User: Here is the target, a bacterial DUF1844 domain-containing protein: MKKDSRPFDSAQGRPEAGDPRPKEPKLPPVDFTTFILSLASSVQVHLGLIANPATGKPEKNLELAKQTIDLLGLMEEKTKGNLTSDEGQILQHILHDLRIQFVEAKQ
And here is the starting nanobody: QVQLQESGGGLVQAGGSLRLSCAASGSIGDDDPMGWYRQAPGKQREFVAISFMQVKYEAGSVKGRFTISRDNAKNTVYLQMNSLEPEDTAVYYCNVRENGVEYWGQGTQVTVSA

Predicted complex (target, then binder):
Amino acid sequence: MKKDSRPFDSAQGRPEAGDPRPKEPKLPPVDFTTFILSLASSVQVHLGLIANPATGKPEKNLELAKQTIDLLGLMEEKTKGNLTSDEGQILQHILHDLRIQFVEAKQ
Amino acid sequence: QVQLQESGGGLVQAGGSLRLSCAASGSIGDDDPMGWYRQAPGKQREFVAISFMQVKYEAGSVKGRFTISRDNAKNTVYLQMNSLEPEDTAVYYCNVRENGVEYWGQGTQVTVSA
């Protein structure tokens, strides 16, 4: 006896028509780790270690690099006792590396 | 919702190399940090490496031996581990932060024998 196994076509999803609107910028929720990484990225641009993402060109501004490193240090002091272990580790590591990189960039 | 698929762990002799991979689902951009942490038995979880935009940070204990990289076309972050030491034995976890939400992989065991 043969079995009849004709499947039904159940794919009925209807994608929306293409969206002609320009994409709006996406604003992320506040996240401490991403915020300190953004500041660290800015320092590395001002140290001349990576290109400015807006222009694609290297730039060097040691005064601004120093100010931003000092801001991160102030944040470490003001957040003492309020960071998770993971947050504290990465902030401490970033500050250590940026301070070494700053000294190297001055030479 | 981001889902993470880790691979590449295993057993290796000291001095050897391994490459860990973590593929993420969804829309992960350069502005979404991807990284690696590790936890050895009886120890606190330890930062290993993180990639964000054009910057990479590797912890001092692994600097020069471990290299983080990412392939944006595949939504994948890698950890190339060279010159492995027994002290590198741990479960390695992939971590992704997408729109301020943190996601962890299941972990992959790395065991380095003397």
């Amino acid at each position: 006896m043969k079995k009849d196994s004709r499947p039904f076509d159940s794919a009925q999803g209807r994608p929306e028509a293409g969206d002609p609107r320009p994409k709006e910028p996406k604003l992320p929720p506040v996240d401490f780790t991403t915020f300190i990484l953004s500041l660290a990225s800015s320092v590395q641009v001002h140290l001349g270690l990576i290109a400015n993402p807006a222009t694609g060109k290297p730039e060097k501004n040691l005064e601004l690099a120093k100010q931003t490193i000092d801001l991160l240090g102030l944040m470490e002091e003001k957040t003492k006792g309020n960071l998770t272990s993971d947050e504290g580790q990465i902030l401490q590591h970033i500050l250590h590396d940026l301070r070494i990189q700053f000294v190297e960039a001055k030479q | 919702q981001v889902q993470l698929q880790e691979s590449g762990g295993g057993l290796v002799q000291a001095g050897g190399s391994l490459r860990l991979s973590c593929a993420a689902s969804g829309s992960i951009g350069d502005d979404d940090p991807m990284g690696w942490y590790r936890q050895a038995p009886g120890k606190q979880r330890e930062f290993v490496a993180i990639s964000f935009m054009q910057v990479k940070y590797e912890a001092g204990s692994v600097k020069g031996r471990f290299t983080i990289s990412r392939d944006n076309a595949k939504n994948t972050v890698y950890l190339q581990m060279n010159s492995l030491e027994p002290e590198d034995t741990a479960v390695y976890y992939c971590n992704v932060r997408e729109n301020g939400v943190e996601y962890w992989g299941q972990g992959t065991q790395v065991t380095v024998s003397a």
Where does it sit?

Expert: Its CDR2 and framework lie across helical target residues T33 to Q44 and S85 to L98, while CDR3 reaches the loop at target D31. Numbering is sequential along each chain, not an antibody scheme. Every structure and binding outcome here is computed, not measured. Each step mutates the best design so far, called the reference.

User: Would you expect I50→F, F52→H and N99→Y to loosen the binder's hold?

Expert: Yes, the predicted hold loosens greatly. F50 keeps isoleucine's contacts with target L37 and I90, and Y99 finds no steady partner. H52 gains hydrogen bonds to target S41 and the L37 backbone but loses T34. Polar bonds may be a poor trade for phenylalanine's packing, though no mutation is isolated.

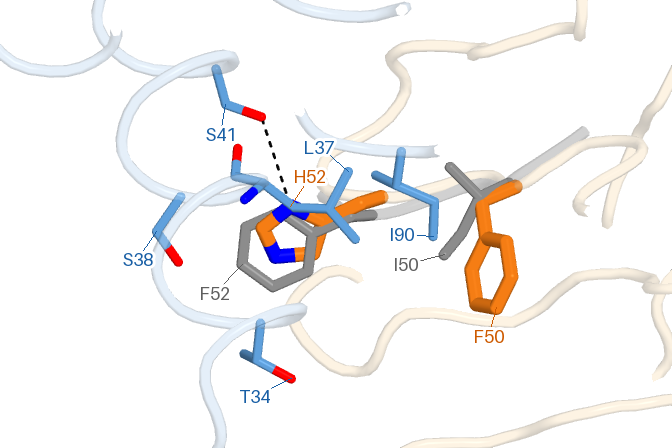
F52→H and I50→F near target T34, L37, S41 and I90, with old side chains gray, new ones orange and target residues blue. The close-ups each come from a single predicted structure, whose polar contacts are dashed; the text goes by what most predictions agree on, which may be fewer bonds.

User: Tell me whether the P33→I, A59→L, R97→Y, G100→K variant gains or loses affinity.

Expert: It loses much of its predicted affinity and has no reliable placement. Binder P33 rests against target T34 and L37 in the reference, and R97 forms a salt bridge with target D31. Tyrosine cannot supply that charge, which may contribute.

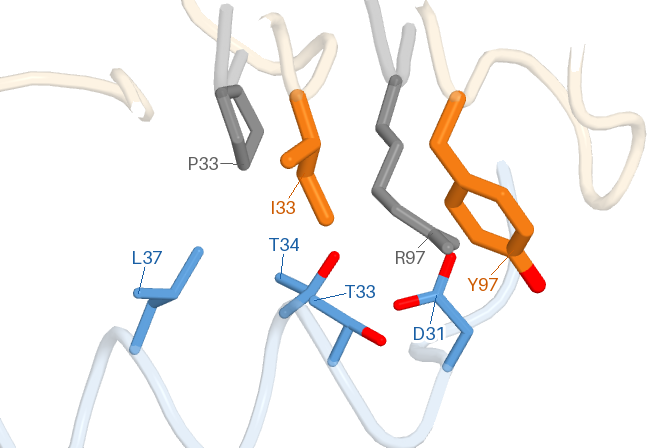
P33→I and R97→Y near target D31, T33, T34 and L37.

User: Suppose Q54→N, E58→D, R97→S and N99→H were introduced. What would happen?

Expert: Binding would probably weaken sharply, in a different pose. N54 leaves target I50, D58 loses the backbone hydrogen bond to target H93, and S97 gives up target D31. H99 reaches target S41, V45 and P53, apparently without compensating.

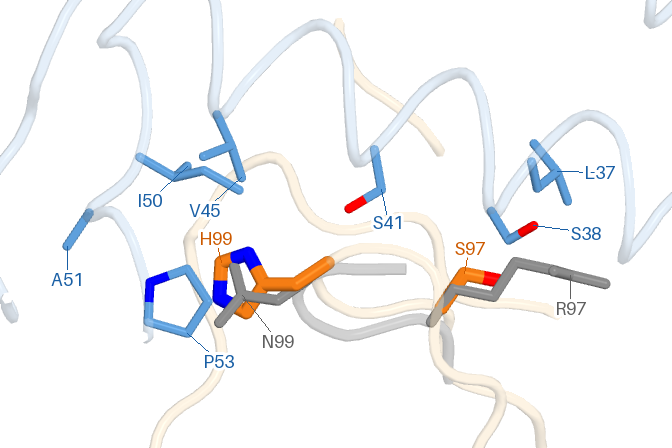
N99→H and R97→S near target L37, S41, V45 and P53, with the old binder laid onto the new pose.

User: Would you expect I50→W, F52→Q, Q54→I and E58→L to loosen the hold?

Expert: Yes, drastically, and the prediction settles on no trustworthy arrangement. Binder I50 and F52 both meet target L37 in the reference, so a bulky tryptophan and a polar glutamine may disrupt that hydrophobic patch.

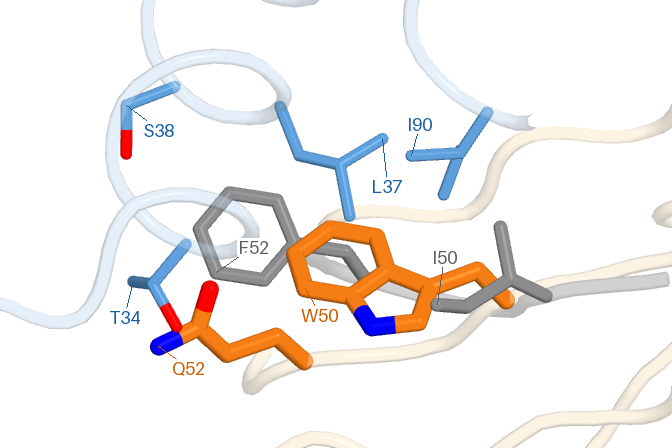
F52→Q and I50→W near target T34, L37, S38 and I90.

User: Does the G29→S, D32→N, Y57→F variant gain or lose affinity?

Expert: It gains predicted affinity and becomes the reference. Binder positions 29 and 32 stay clear of the target. Without its hydroxyl, the ring at 57 keeps target L37 and I94, leaves H93, and adds A40, D97 and L98. A better fit in this largely nonpolar groove is plausible, though the other mutations may contribute.

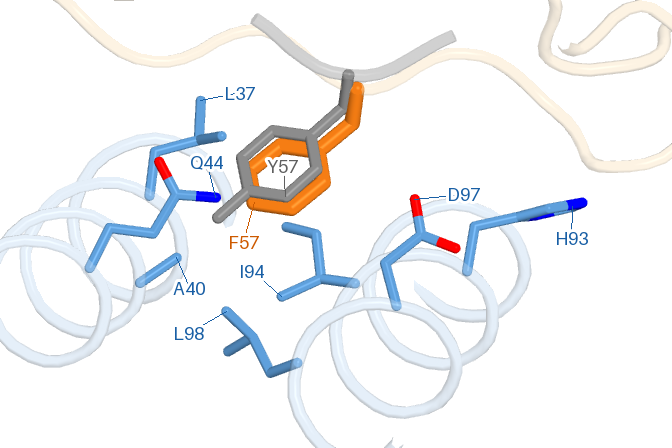
Y57→F among target L37, A40, H93, I94, D97 and L98.

User: Suppose N99→P were introduced. What would happen to binding?

Expert: It would likely become far weaker, with a shifted pose. Binder N99 only grazes target P29, and proline has no lasting contact. So small a loss explains little; proline's constrained backbone may reshape CDR3.

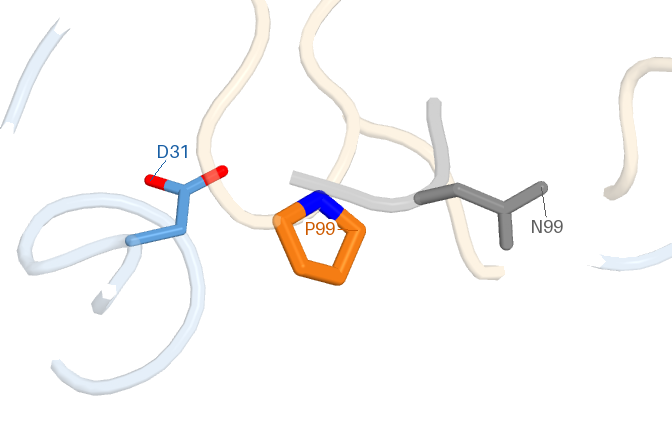
N99→P near target D31, with the old binder laid onto the new pose.

User: Would you expect P33→M, F52→L and N99→K to loosen the hold?

Expert: Yes, the modelled hold is much looser and the pose moves. M33 trades target T34 for T33, L52 loses target S38, and K99 still just brushes target P29. Altered packing around target L37 may be responsible.

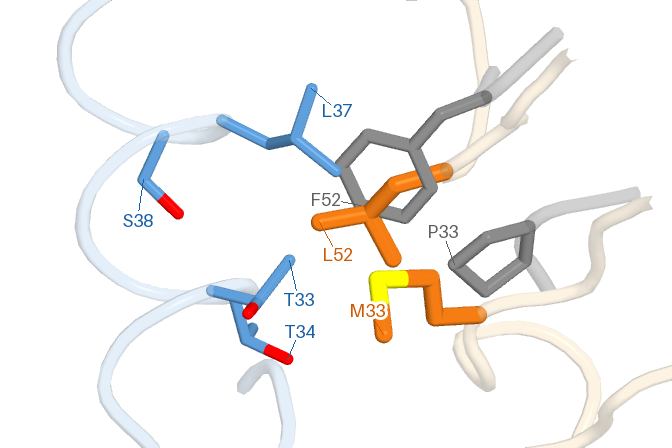
F52→L and P33→M near target T33, T34, L37 and S38.

User: Tell me how V55→A, F57→G, R97→T and G100→D affect affinity.

Expert: Predicted affinity falls steeply, and no dependable pose emerges. Glycine removes the ring between target L37 and I94, alanine shortens the side chain facing target S41, and threonine removes the charge paired with target D31. Any of these could matter.

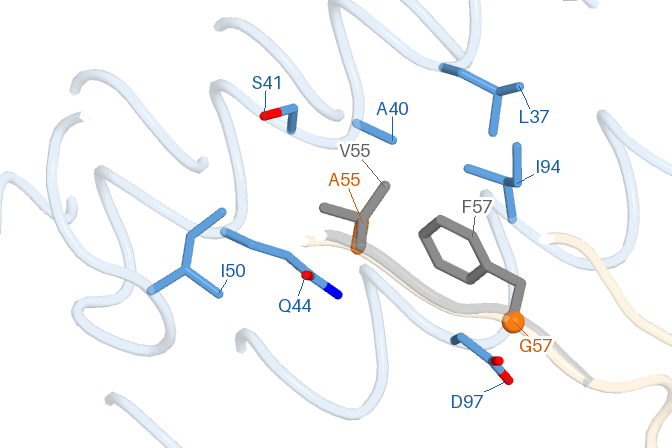
F57→G and V55→A near target L37, A40, S41 and I94, with the variant laid onto the earlier design's pose.

User: What would happen with K56→T alone?

Expert: Binding would probably weaken, and the pose shifts. Neither side chain touches the target consistently, so the contacts leave this unexplained.

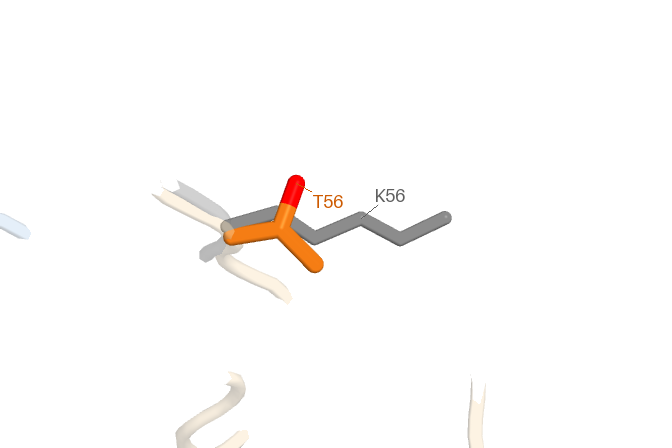
K56→T, with no target residue close enough to draw.

User: Would you expect Q54→V, V55→I, N99→G and V101→E to loosen the hold?

Expert: Yes, it loosens in the prediction. Yet I55 adds target L37, A40 and Q44 to valine's contact with S41, and V54 still meets target I50. G99 remains marginal and E101 has no partner. The contacts don't reveal the cost.

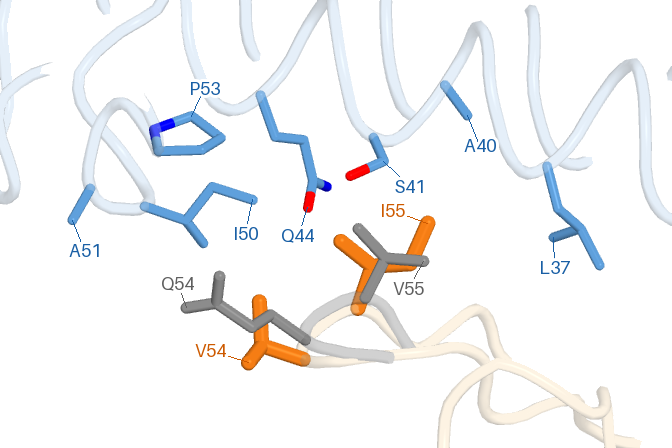
V55→I and Q54→V near target L37, A40, S41, Q44 and I50.

User: Does F52→L by itself gain or lose affinity?

Expert: It loses predicted affinity. Leucine keeps target L37 but lets go of T34 and S38. This isolated change suggests that a broad aromatic ring covers this turn of helix better than a smaller, branched side chain.

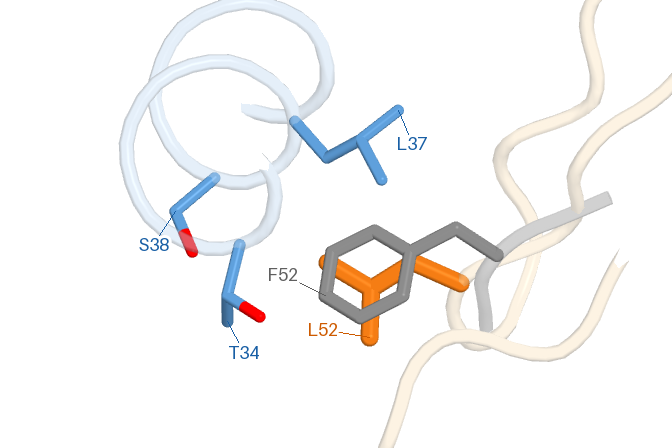
F52→L against target T34, L37 and S38.

User: Suppose P33→H were introduced. What then?

Expert: Binding would likely weaken. Histidine keeps proline's contacts, adds target T33 and hydrogen bonds to target D31 and T34, but binder R97 no longer lies against T33. The larger residue may crowd its neighbour or alter CDR1's shape.

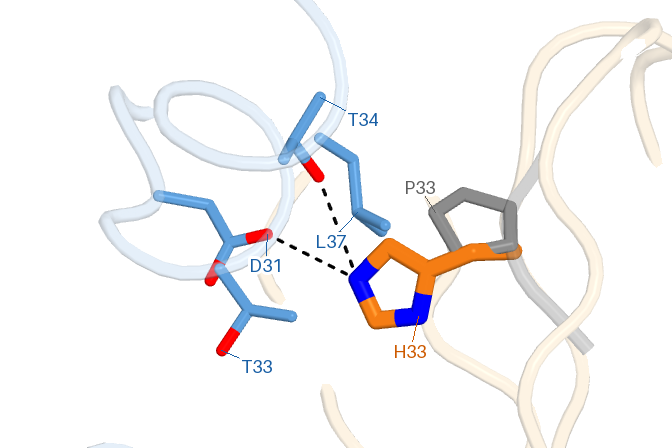
P33→H near target D31, T33, T34 and L37.

User: Would you expect V55→I, E58→Y, R97→H and V101→E to loosen the hold?

Expert: No, the predicted hold tightens, and all four carry forward. I55 adds target L37 and A40, while H97 replaces the salt bridge to target D31 with a hydrogen bond and close packing. Y58 only skims target H93 and D97, but removes a negative charge near that aspartate; E101 has no steady contact. V55→I and V101→E also appeared in a weaker variant, so the accompanying mutations seem to matter.

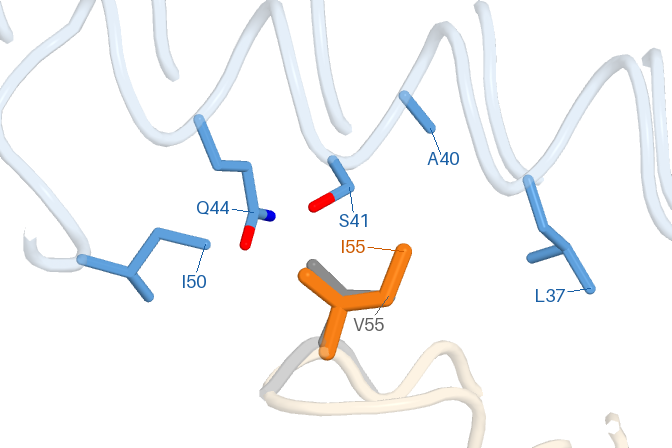
V55→I against target L37, A40 and S41.

User: Tell me whether P33→M, I50→L and F57→L gain or lose affinity.

Expert: They lose predicted affinity, and the pose shifts. M33 drops target T34, while L50 keeps the same partners. L57 picks up target H93 but loses L37, A40 and L98, suggesting that leucine bridges the helices less well than phenylalanine.

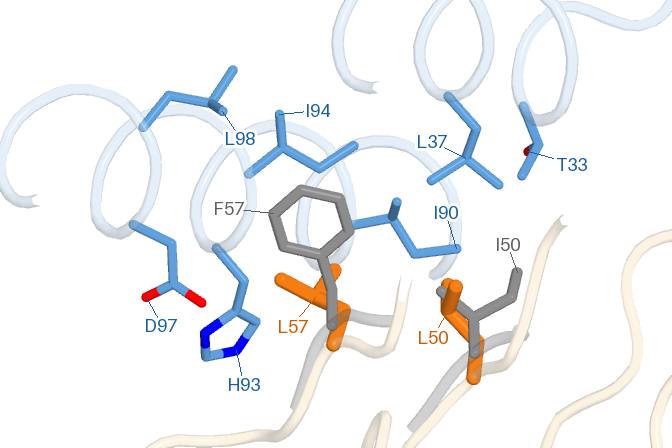
F57→L and I50→L near target L37, I90, H93, I94 and L98.

User: Suppose E98→I were introduced. What would happen?

Expert: Binding would probably weaken greatly. Binder E98 has no steady target contact, whereas isoleucine meets target P53 in a different pose. The glutamate may help maintain CDR3's shape or the binder's orientation.

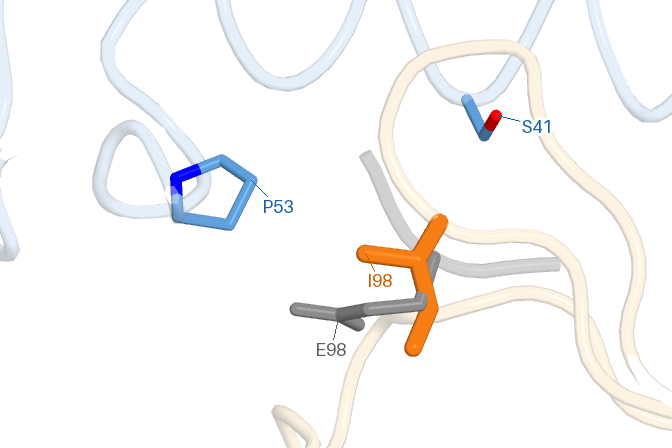
E98→I near target S41 and P53, with the old binder laid onto the new pose.

User: Would you expect F52→Y to loosen the hold?

Expert: No, the computed hold tightens, making this the reference. Tyrosine keeps target T34, L37 and S38. Elsewhere, binder Q54 gains a hydrogen bond to the backbone of target A51, and binder Y37 takes over target I90 from binder I50. The hydroxyl has no evident partner, so the benefit may come from subtle reseating.

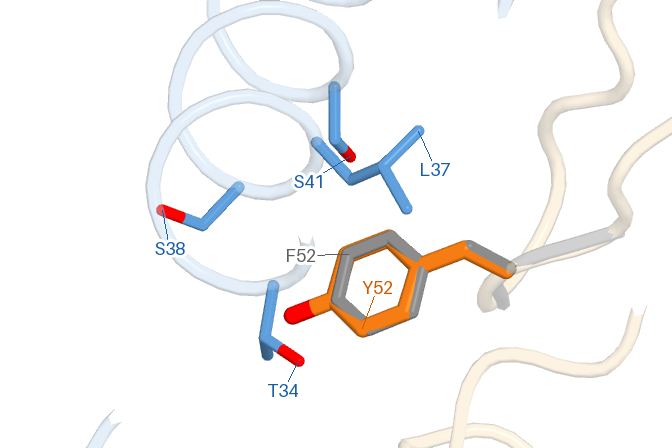
F52→Y near target T34, L37, S38 and S41, with the old binder laid onto the new pose.

User: Does the Y52→F, M53→E, Q54→L, H97→R variant gain or lose affinity?

Expert: It loses predicted affinity, even though R97 restores the salt bridge to target D31. L54 loses the bond to target A51 and most contact with target I50, and E53 hardly reaches target S41. Undoing the favorable tyrosine probably contributes too.

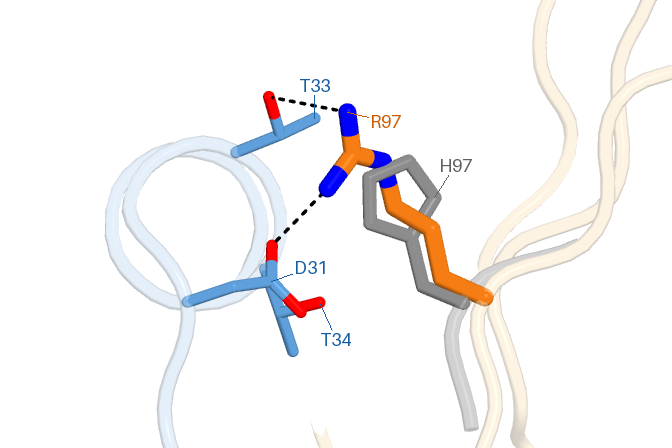
H97→R near target D31, T33 and T34.

User: What would E101→D do to binding?

Expert: Probably very little, so the reference keeps E101. The charge is preserved, and a faint contact with target D31 disappears. Binder Q54 also loses its bond to target A51, suggesting that this bond is not essential.

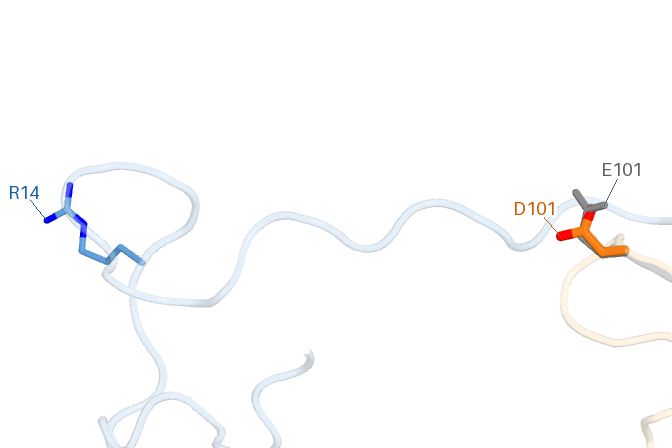
E101→D near target R14.

User: Would you expect Y52→F, Q54→E and N99→G to loosen the hold?

Expert: Yes, the predicted hold is far looser, with a displaced pose. F52 moves to target A40, Q44 and I94, E54 loses target I50 and A51, and G99 drifts toward target S41 and P53. Earlier references carry F52 in the usual position, so the move probably involves the other mutations.

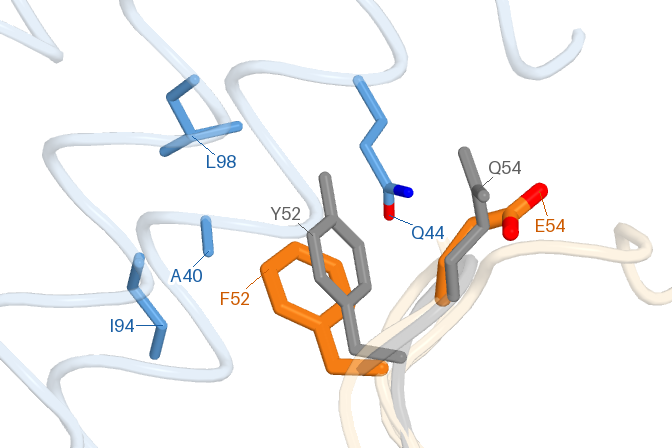
Y52→F and Q54→E near target A40, Q44, I94 and L98, with the old binder laid onto the new pose.

User: Which design comes out best?

Expert: The one carrying G29→S, D32→N, F52→Y, V55→I, Y57→F, E58→Y, R97→H and V101→E. It has a confidently modelled interface and far better predicted binding than the start: QVQLQESGGGLVQAGGSLRLSCAASGSISDDNPMGWYRQAPGKQREFVAISYMQIKFYAGSVKGRFTISRDNAKNTVYLQMNSLEPEDTAVYYCNVHENGEEYWGQGTQVTVSA

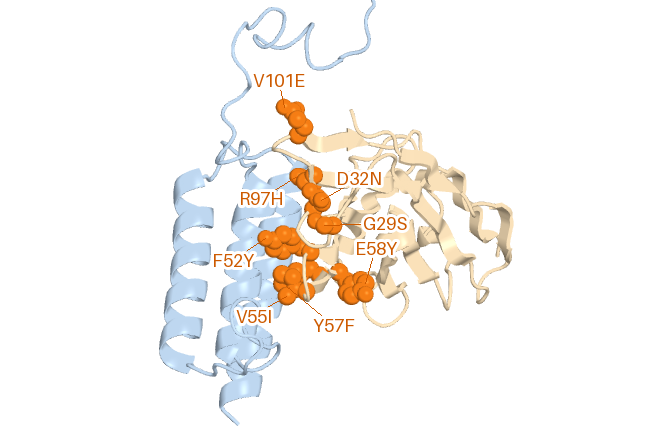
The final complex, with the target pale blue, the binder pale orange and side chains that differ from the start as orange spheres.

User: So what does this target want from a binder?

Expert: The predictions favor hydrophobic packing around target L37. On the binder, that means compact P33, I50, an aromatic at 52, preferably tyrosine, I55 along target A40 to Q44, and F57 reaching target I94 and L98. At the edges, the best design has Q54 against the target loop at I50 and H97 against target D31 and T33. Support for I50, Q54, I55, F57 and H97 comes only from combined mutations.

The framework contributes too, though it is never varied. Binder R45 and K63 pair with target D86 and D97, binder Q44 hydrogen bonds to target S85, and binder Y37 and F47 cover target I90.

The predictions argue against histidine at binder position 33 and leucine at 52, and against assuming that extra hydrogen bonds or salt bridges help. They also favor keeping binder K56, E98 and N99: these make little or no target contact, yet the single substitutions at each disturb the pose and weaken modelled binding.